Engineer: The target is a putative acyl carrier protein from Termititenax.

Target sequence: MSIKETIQKTIKEHFAAFYKKPLAPGDNLFAQGVLDSMGIVGLITYLEEKLQAVIEPEDITEENFATIETIAALVQKKIK

Starting nanobody: QVQLQESGGGLVQAGGSLRLSCVASGRISSDNVMVWFRQAPGKERKFVAAIQNGRIEYAESVKGRFTISRDNAKNTVHLQMNSLKPEDTAVYYCHSFNLALSENYWGKGTQVTVSS

Folding the sequences together gives this model.
């Protein structure tokens, strides 16, 4: 499993705790009601704890958090 | 254009307390997330605490020691910091965002120094 795939799996596990429908890596998380502004804060805590990825305030954008794929890309930049 | 201004920082001994305030120069929707971040020397800005309409989140490192609160009538957010540790030494920044409204506001920071 690649580093990118491992990151996506970890992110998917976060959403699986409270969203029980199938969720593809390209699905828009805001449009599907999976994520809202406050939900981003919970995700930031999770990413820091599970992946040691520190999300800075400038990273908090709709584009960066729109999908599991874009979140994973952001995390990959942060962990190295 | 809304401006955020932090205050209440300073030098304090380990085990002590400080209360930070963040005041907005104009009205901010009650639906905006109000967030505290902090930046230790040579480190990234890290999440500390957030509040939105009574929903509250804390970083694990501050749970039980820090309390965030918001006074919408005064456009003010507070961070009560108790049982301070040298590891809490940082510049503390206030941030407000609402992605649905494309709102994103920043403070300039206030220094907190905790001596051992």
């Amino acid at each position: 499993m690649s580093i990118k795939e491992t990151i996506q799996k970890t992110i998917k596990e976060h959403f699986a705790a409270f969203y029980k429908k199938p969720l593809a890596p390209g699905d828009n998380l805001f449009a599907q009601g999976v994520l809202d502004s406050m939900g981003i804060v919970g995700l930031i805590t999770y990413l820091e704890e599970k992946l040691q990825a520190v999300i800075e305030p400038e990273d908090i954008t709709e584009e960066n958090f729109a999908t599991i794929e874009t979140i994973a890309a952001l995390v990959q930049k942060k962990i190295k | 254009q809304v401006q955020l201004q932090e205050s209440g920082g300073g030098l304090v001994q380990a085990g002590g307390s400080l209360r930070l305030s963040c005041v907005a120069s104009g009205r901010i929707s009650s639906d905006n997330v109000m967030v505290w971040f902090r930046q230790a020397p040579g480190k990234e800005r890290k999440f500390v605490a957030a509040i939105q309409n009574g929903r509250i989140e804390y970083a694990e490192s501050v749970k039980g020691r820090f309390t965030i609160s918001r006074d919408n009538a005064k456009n003010t957010v507070h961070l009560q910091m108790n049982s301070l540790k040298p590891e809490d030494t940082a510049v503390y920044y206030c941030h407000s965002f609402n992605l649905a409204l494309s709102e994103n506001y920043w403070g300039k920071g206030t220094q907190v120094t905790v001596s051992s």

The structures and binding outcomes here are all computed, not measured.

Engineer: With each chain numbered sequentially, the first candidate is V33P/Y58F/N104R. The binder's V33, in CDR1, rests against target S37 and M38, while Y58 in CDR2 grazes target T45 and N104 in CDR3 grazes target I60. What happens?

Analyst: The combination is predicted to improve binding and becomes the best design so far. P33 and F58 keep the old contacts, and R104 hydrogen-bonds to the target backbone at P57 and I60. Those bonds may outweigh a new like-charge approach between binder E60 and target E49, but no change is isolated.

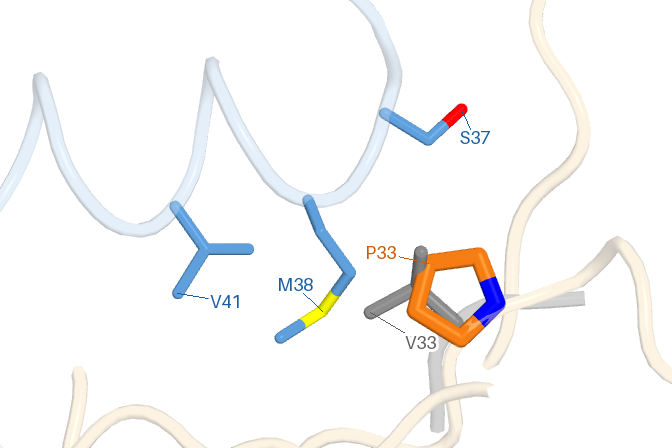
V33P beside target S37, M38 and V41, with the old side chain gray, the new one orange and target residues blue. Each close-up shows one of several predicted models, with close polar atoms joined by dashes; only those that persist from model to model count as bonds in the text.

Engineer: What about F58Y/R104Q, replacing the ring that skims target T45 and the arginine with those backbone bonds?

Analyst: The modelled interaction gets weaker, so both are dropped. Y58 stays marginal, and Q104 bonds to target I60 alone. Losing the P57 bond could contribute.

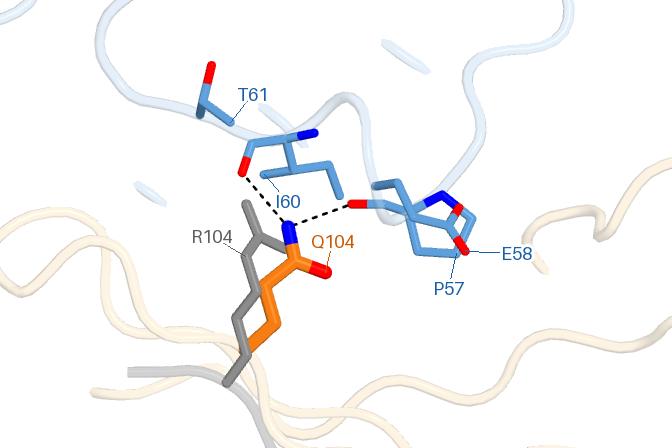
R104Q near target P57, E58, I60 and T61.

Engineer: And S29F/F58Y/R104Q, the same pair plus a change at CDR1's S29, which has no stable target contact?

Analyst: Computed binding is about level with the best design so far, which stays. F29 finds no lasting partner, but Q104 now bonds to both P57 and I60, and binder F97 reaches target V41. Any influence of F29 is presumably indirect.

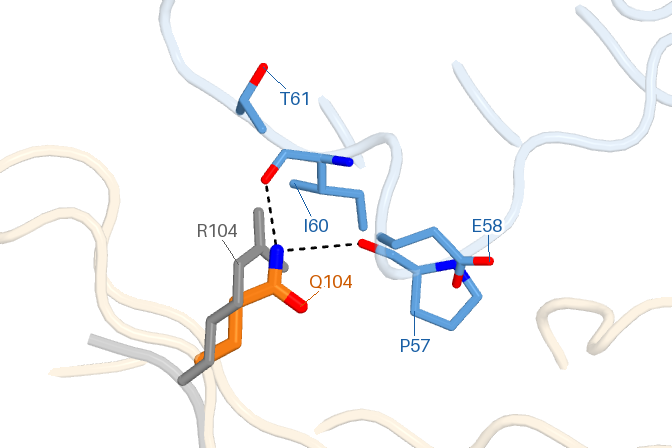
R104Q with target P57, E58, I60 and T61.

Engineer: What does P33V do alone? The proline lies against target S37 and M38.

Analyst: It is predicted to be advantageous and is carried forward. Valine touches the same residues, while binder L99 regains a backbone hydrogen bond to target S37 and loses contact with I60. Proline's constrained backbone may have disturbed how the neighbouring loops sit.

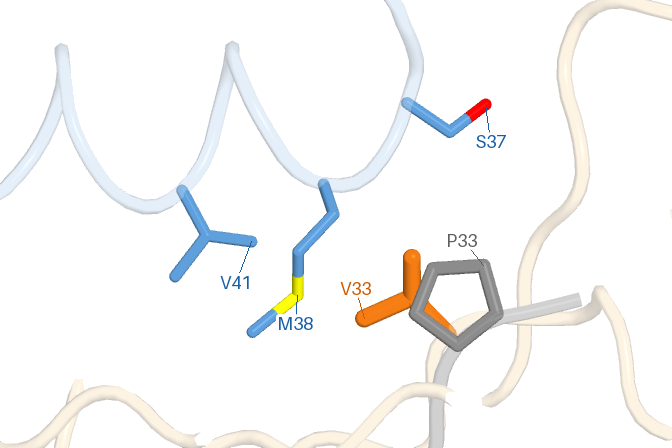
P33V next to target S37, M38 and V41.

Engineer: Next is F97E, in CDR3. The phenylalanine presses against target S37, V41 and I60.

Analyst: Computed binding goes down sharply, and F97 stays. Glutamate holds no consistent contact. The ring covers a largely hydrophobic patch, where a carboxylate would probably shed water without finding a compensating partner.

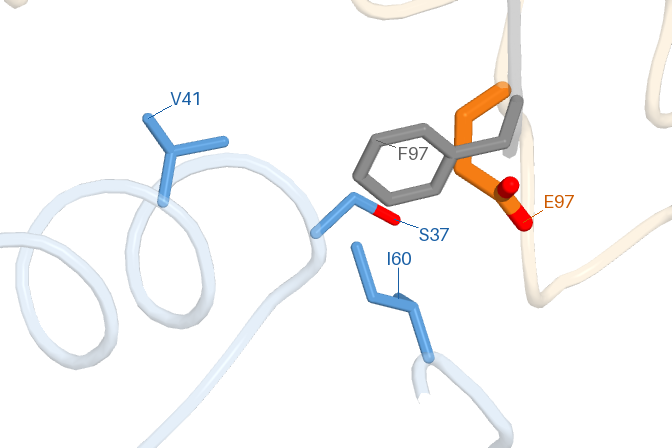
F97E facing target S37, V41 and I60.

Engineer: How about F58Y by itself, where the phenylalanine only brushes target T45?

Analyst: It is predicted to be tolerated, with no real gain, so F58 remains. Tyrosine is equally peripheral, and its hydroxyl seems to matter little. That points toward R104Q as the source of the pair's earlier loss.

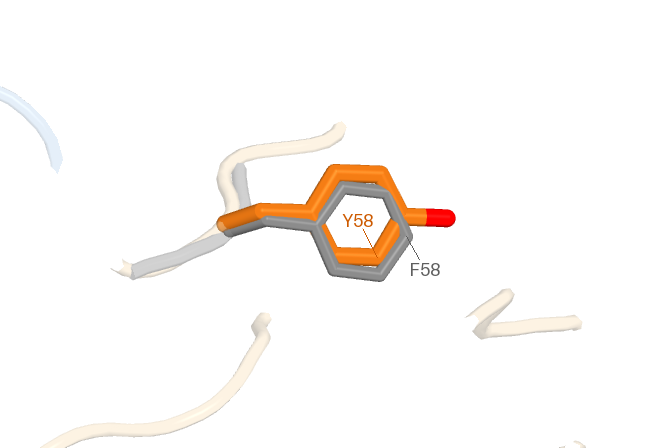
F58Y, with no target residue close enough to draw.

Engineer: Now A50W/R55F/E57H, all in CDR2. A50 and E57 contact target M38 and V41, and R55 lies along M38 while forming a salt bridge with target D36.

Analyst: The set is predicted to be severely damaging and is discarded. W50 meets target V41, I44 and I60, H57 hydrogen-bonds to T45, and F55 keeps M38 without the bridge. Binder positions 33, 50 and 57 all lose M38, and framework E44 loses target V54 and E56. The added bulk may shift the binder, though the three changes cannot be separated.

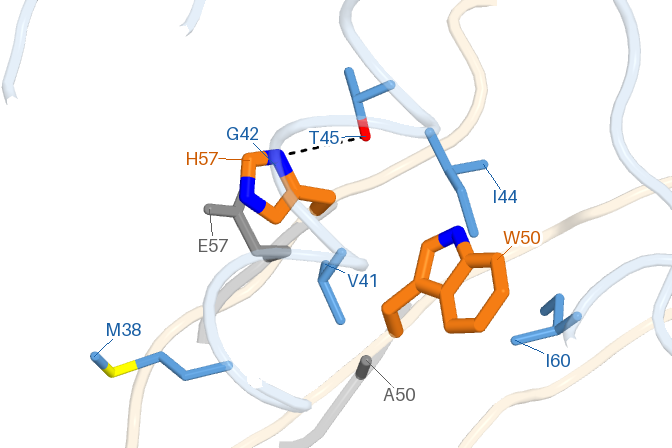
A50W and E57H among target M38, V41, I44, T45 and I60.

Engineer: What about L99I/R104Q? CDR3's L99 touches target F30, I40 and T61, with a backbone hydrogen bond to S37. R104 bonds to the target backbone at P57 and I60.

Analyst: The modelled interaction gets stronger, making this the best design so far. I99 keeps leucine's contacts and adds packing against S37 and E62, while Q104 retains only the I60 bond. Isoleucine branches closer to the backbone, which may suit this site, although the pair alone cannot assign credit.

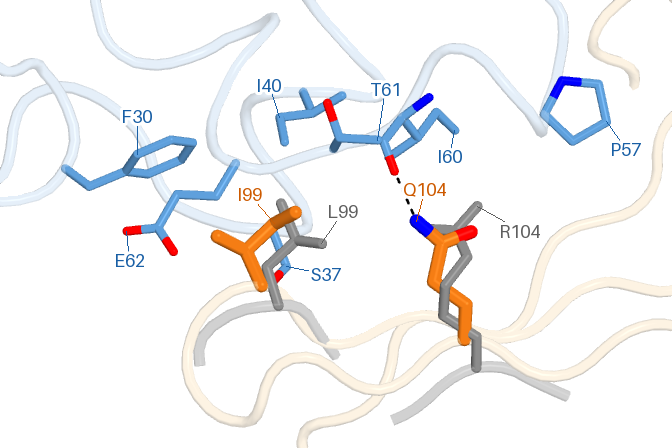
L99I and R104Q with target F30, S37, I40, P57, I60, T61 and E62.

Engineer: Then Q52M/I99V? CDR2's Q52 leans on target M38, and I99 spans target F30, S37, I40, T61 and E62.

Analyst: This is predicted to impair binding, so neither is kept. M52 still meets M38, but V99 no longer reaches T61. Being one carbon shorter, valine may underfill the site, though methionine could share the blame.

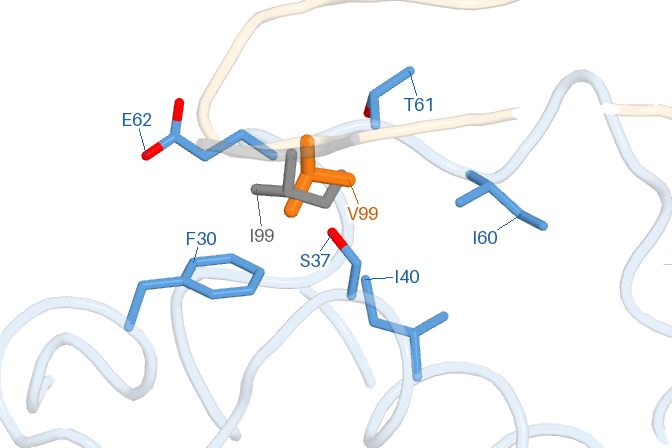
I99V near target F30, S37, I40, T61 and E62.

Engineer: What happens with V33K, where valine sits against target S37 and M38?

Analyst: Computed binding goes down steeply, and valine is retained. The complex has no reliable predicted arrangement, so there are no new contacts to interpret. A long, charged side chain plausibly fits badly where compact, nonpolar valine and proline can both sit.

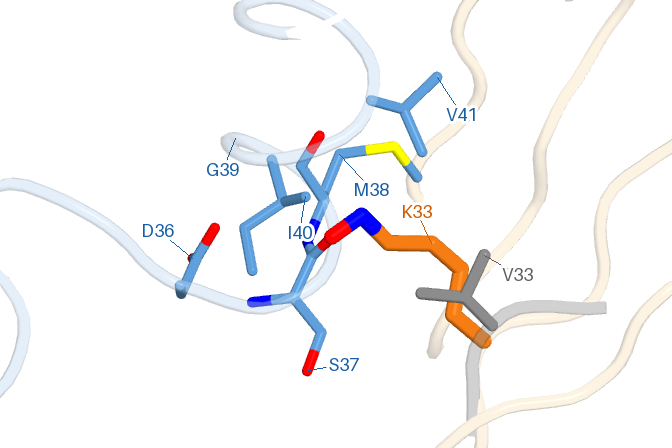
V33K by target D36, S37, M38 and V41.

Engineer: Consider I51F/F97L/N98R. The binder's I51 just skirts target M38 and N98 skirts target S37, while F97 covers target S37, V41 and I60.

Analyst: The modelled interaction gets much weaker, and all three are set aside. F51 makes no stable contact, R98 remains marginal, and L97 loses V41. Leucine may be too small to replace the ring, but either companion could also be costly.

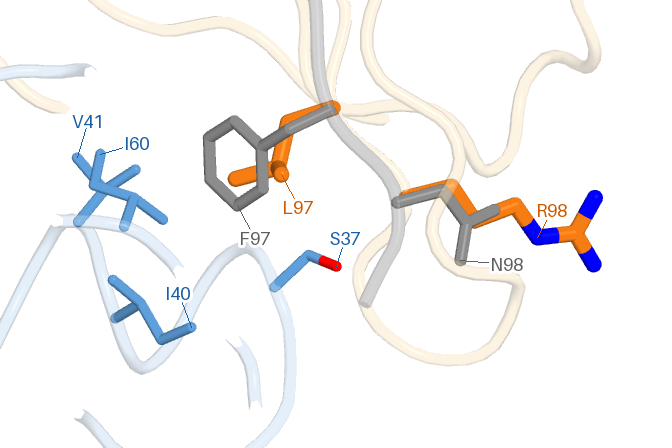
F97L and N98R near target S37, I40, V41 and I60.

Engineer: And I99F, replacing the isoleucine that contacts target F30, S37, I40, T61 and E62?

Analyst: It is predicted to impair binding heavily, so isoleucine stays. F99 gains target I60 and keeps the backbone bond to S37, but loses its packing there, and binder F97 loses target V41. The ring probably crowds the site and displaces its neighbour.

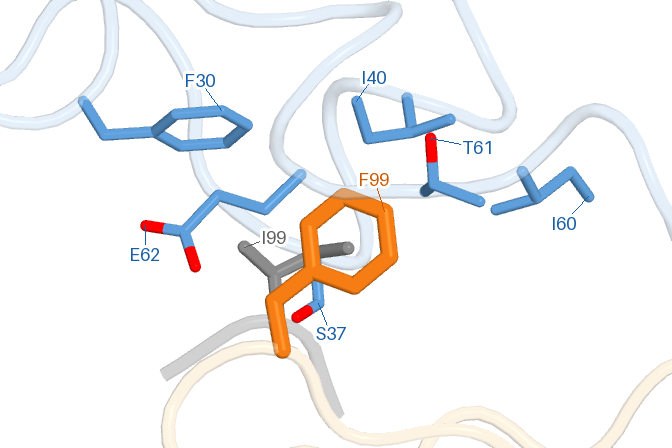
I99F among target F30, S37, I40, I60, T61 and E62.

Engineer: How does I51T/R55K/A100L fare? I51 is at the fringe of target M38, R55 contacts M38 and bridges to target D36, and CDR3's A100 grazes target S37.

Analyst: Computed binding is essentially unchanged, and the set is not adopted. T51 stays peripheral, and K55 keeps M38 without the bridge. L100 reaches target F30 and I99 adds target I60, while A50 loses M38. Gains may offset losses, or the bridge may count for little.

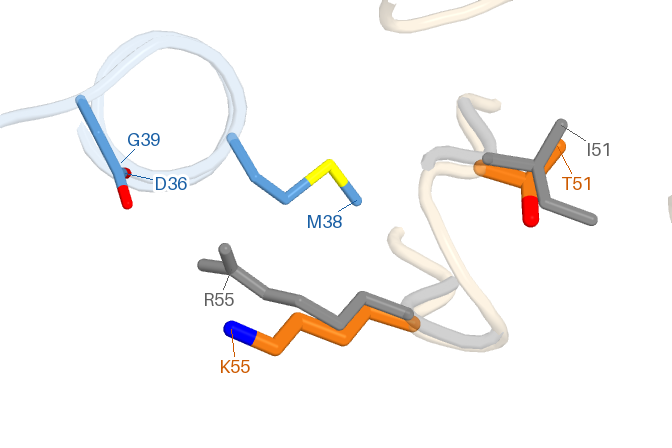
R55K and I51T beside target D36, M38 and G39.

Engineer: Next, I56T/I99L/Q104D. CDR2's I56 brushes target M38, I99 has its contacts from target F30 to E62, and Q104 bonds to the backbone of target I60.

Analyst: These are predicted to be highly damaging together and are dropped. T56 remains marginal, L99 gives up packing against S37 and E62, and D104 has no lasting contact. Framework W106 also loses target E58. Aspartate cannot donate glutamine's hydrogen bond and may be repelled by this acidic stretch.

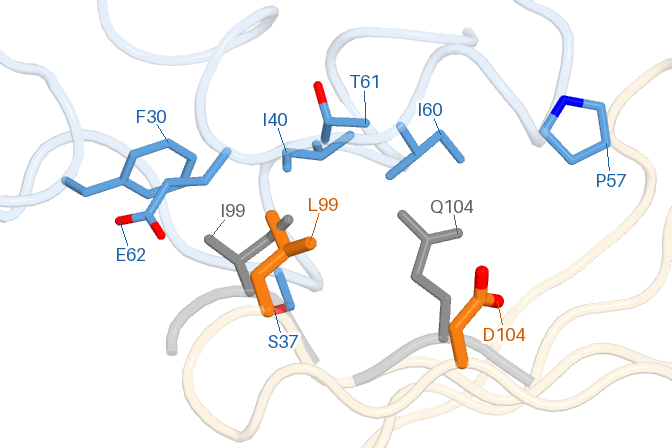
I99L and Q104D with target F30, S37, I40, P57, I60, T61 and E62.

Engineer: What does I99L do alone, starting from those same isoleucine contacts?

Analyst: Computed binding goes down, so I99 stays. Leucine again keeps target F30, I40, T61 and the backbone bond, but not the packing against S37 and E62. This isolates a preference for isoleucine, probably through shape, since the two are isomers. The larger drop with I56T/Q104D included suggests that pair adds its own cost.

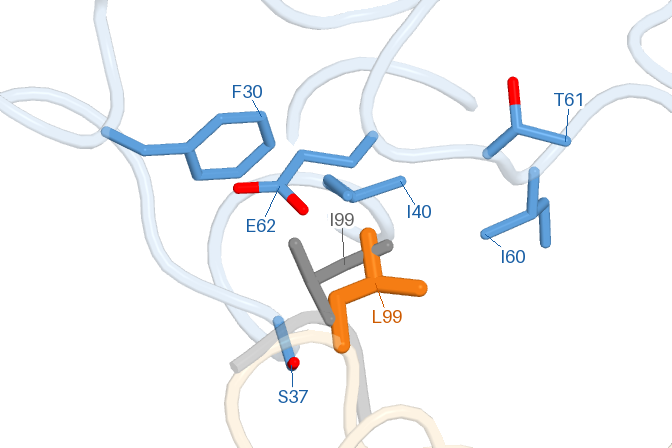
I99L facing target F30, S37, I40, T61 and E62.

Engineer: And R55L/N98L/Q104I? R55 engages target D36 and M38, N98 skims target S37, and Q104 bonds to target I60.

Analyst: The modelled interaction gets far weaker, and none is kept. L55 holds only M38, L98 stays marginal, and I104 merely grazes I60. Framework F47 gains target T45, but I99 loses its packing against S37. Removing the positive charge and the hydrogen bond together may be costly, though neither effect is isolated.

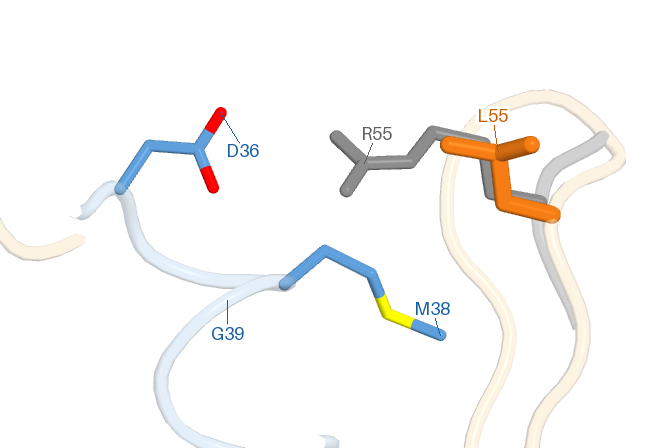
R55L near target D36, M38 and G39.

Engineer: Which design comes out best overall?

Analyst: The one carrying Y58F/L99I/N104Q relative to the start. Its predicted binding is far stronger, with a confidently modelled interface.

Final sequence: QVQLQESGGGLVQAGGSLRLSCVASGRISSDNVMVWFRQAPGKERKFVAAIQNGRIEFAESVKGRFTISRDNAKNTVHLQMNSLKPEDTAVYYCHSFNIALSEQYWGKGTQVTVSS

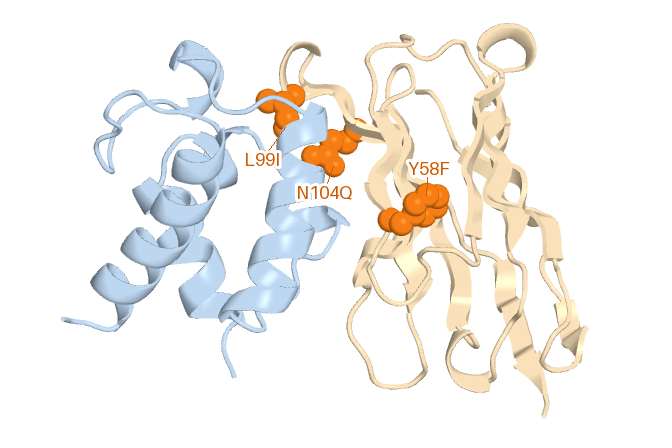
The whole final complex, with the target pale blue, the binder pale orange and side chains differing from the start as orange spheres.

Engineer: What does this target want from a binder?

Analyst: The predictions favor closely fitted nonpolar side chains: valine at binder position 33 against target S37 and M38, phenylalanine at 97 over V41 and I60, and isoleucine at 99 against F30, I40 and T61. With less certainty, they favor a small residue at 50, a positive one at 55 near target D36, and a hydrogen-bond donor such as glutamine at 104. Position 58 accepts phenylalanine or tyrosine.

The binder's framework also contributes in the models, though it is never varied: F37, R45 and W106 surround target P57, R45 bridges to E58, and F47 covers V41 and I44.

The changes to avoid are lysine at 33, glutamate at 97, and leucine or phenylalanine at 99. Added bulk in CDR2 and aspartate at 104 also look unfavorable, but only on the evidence of combined changes.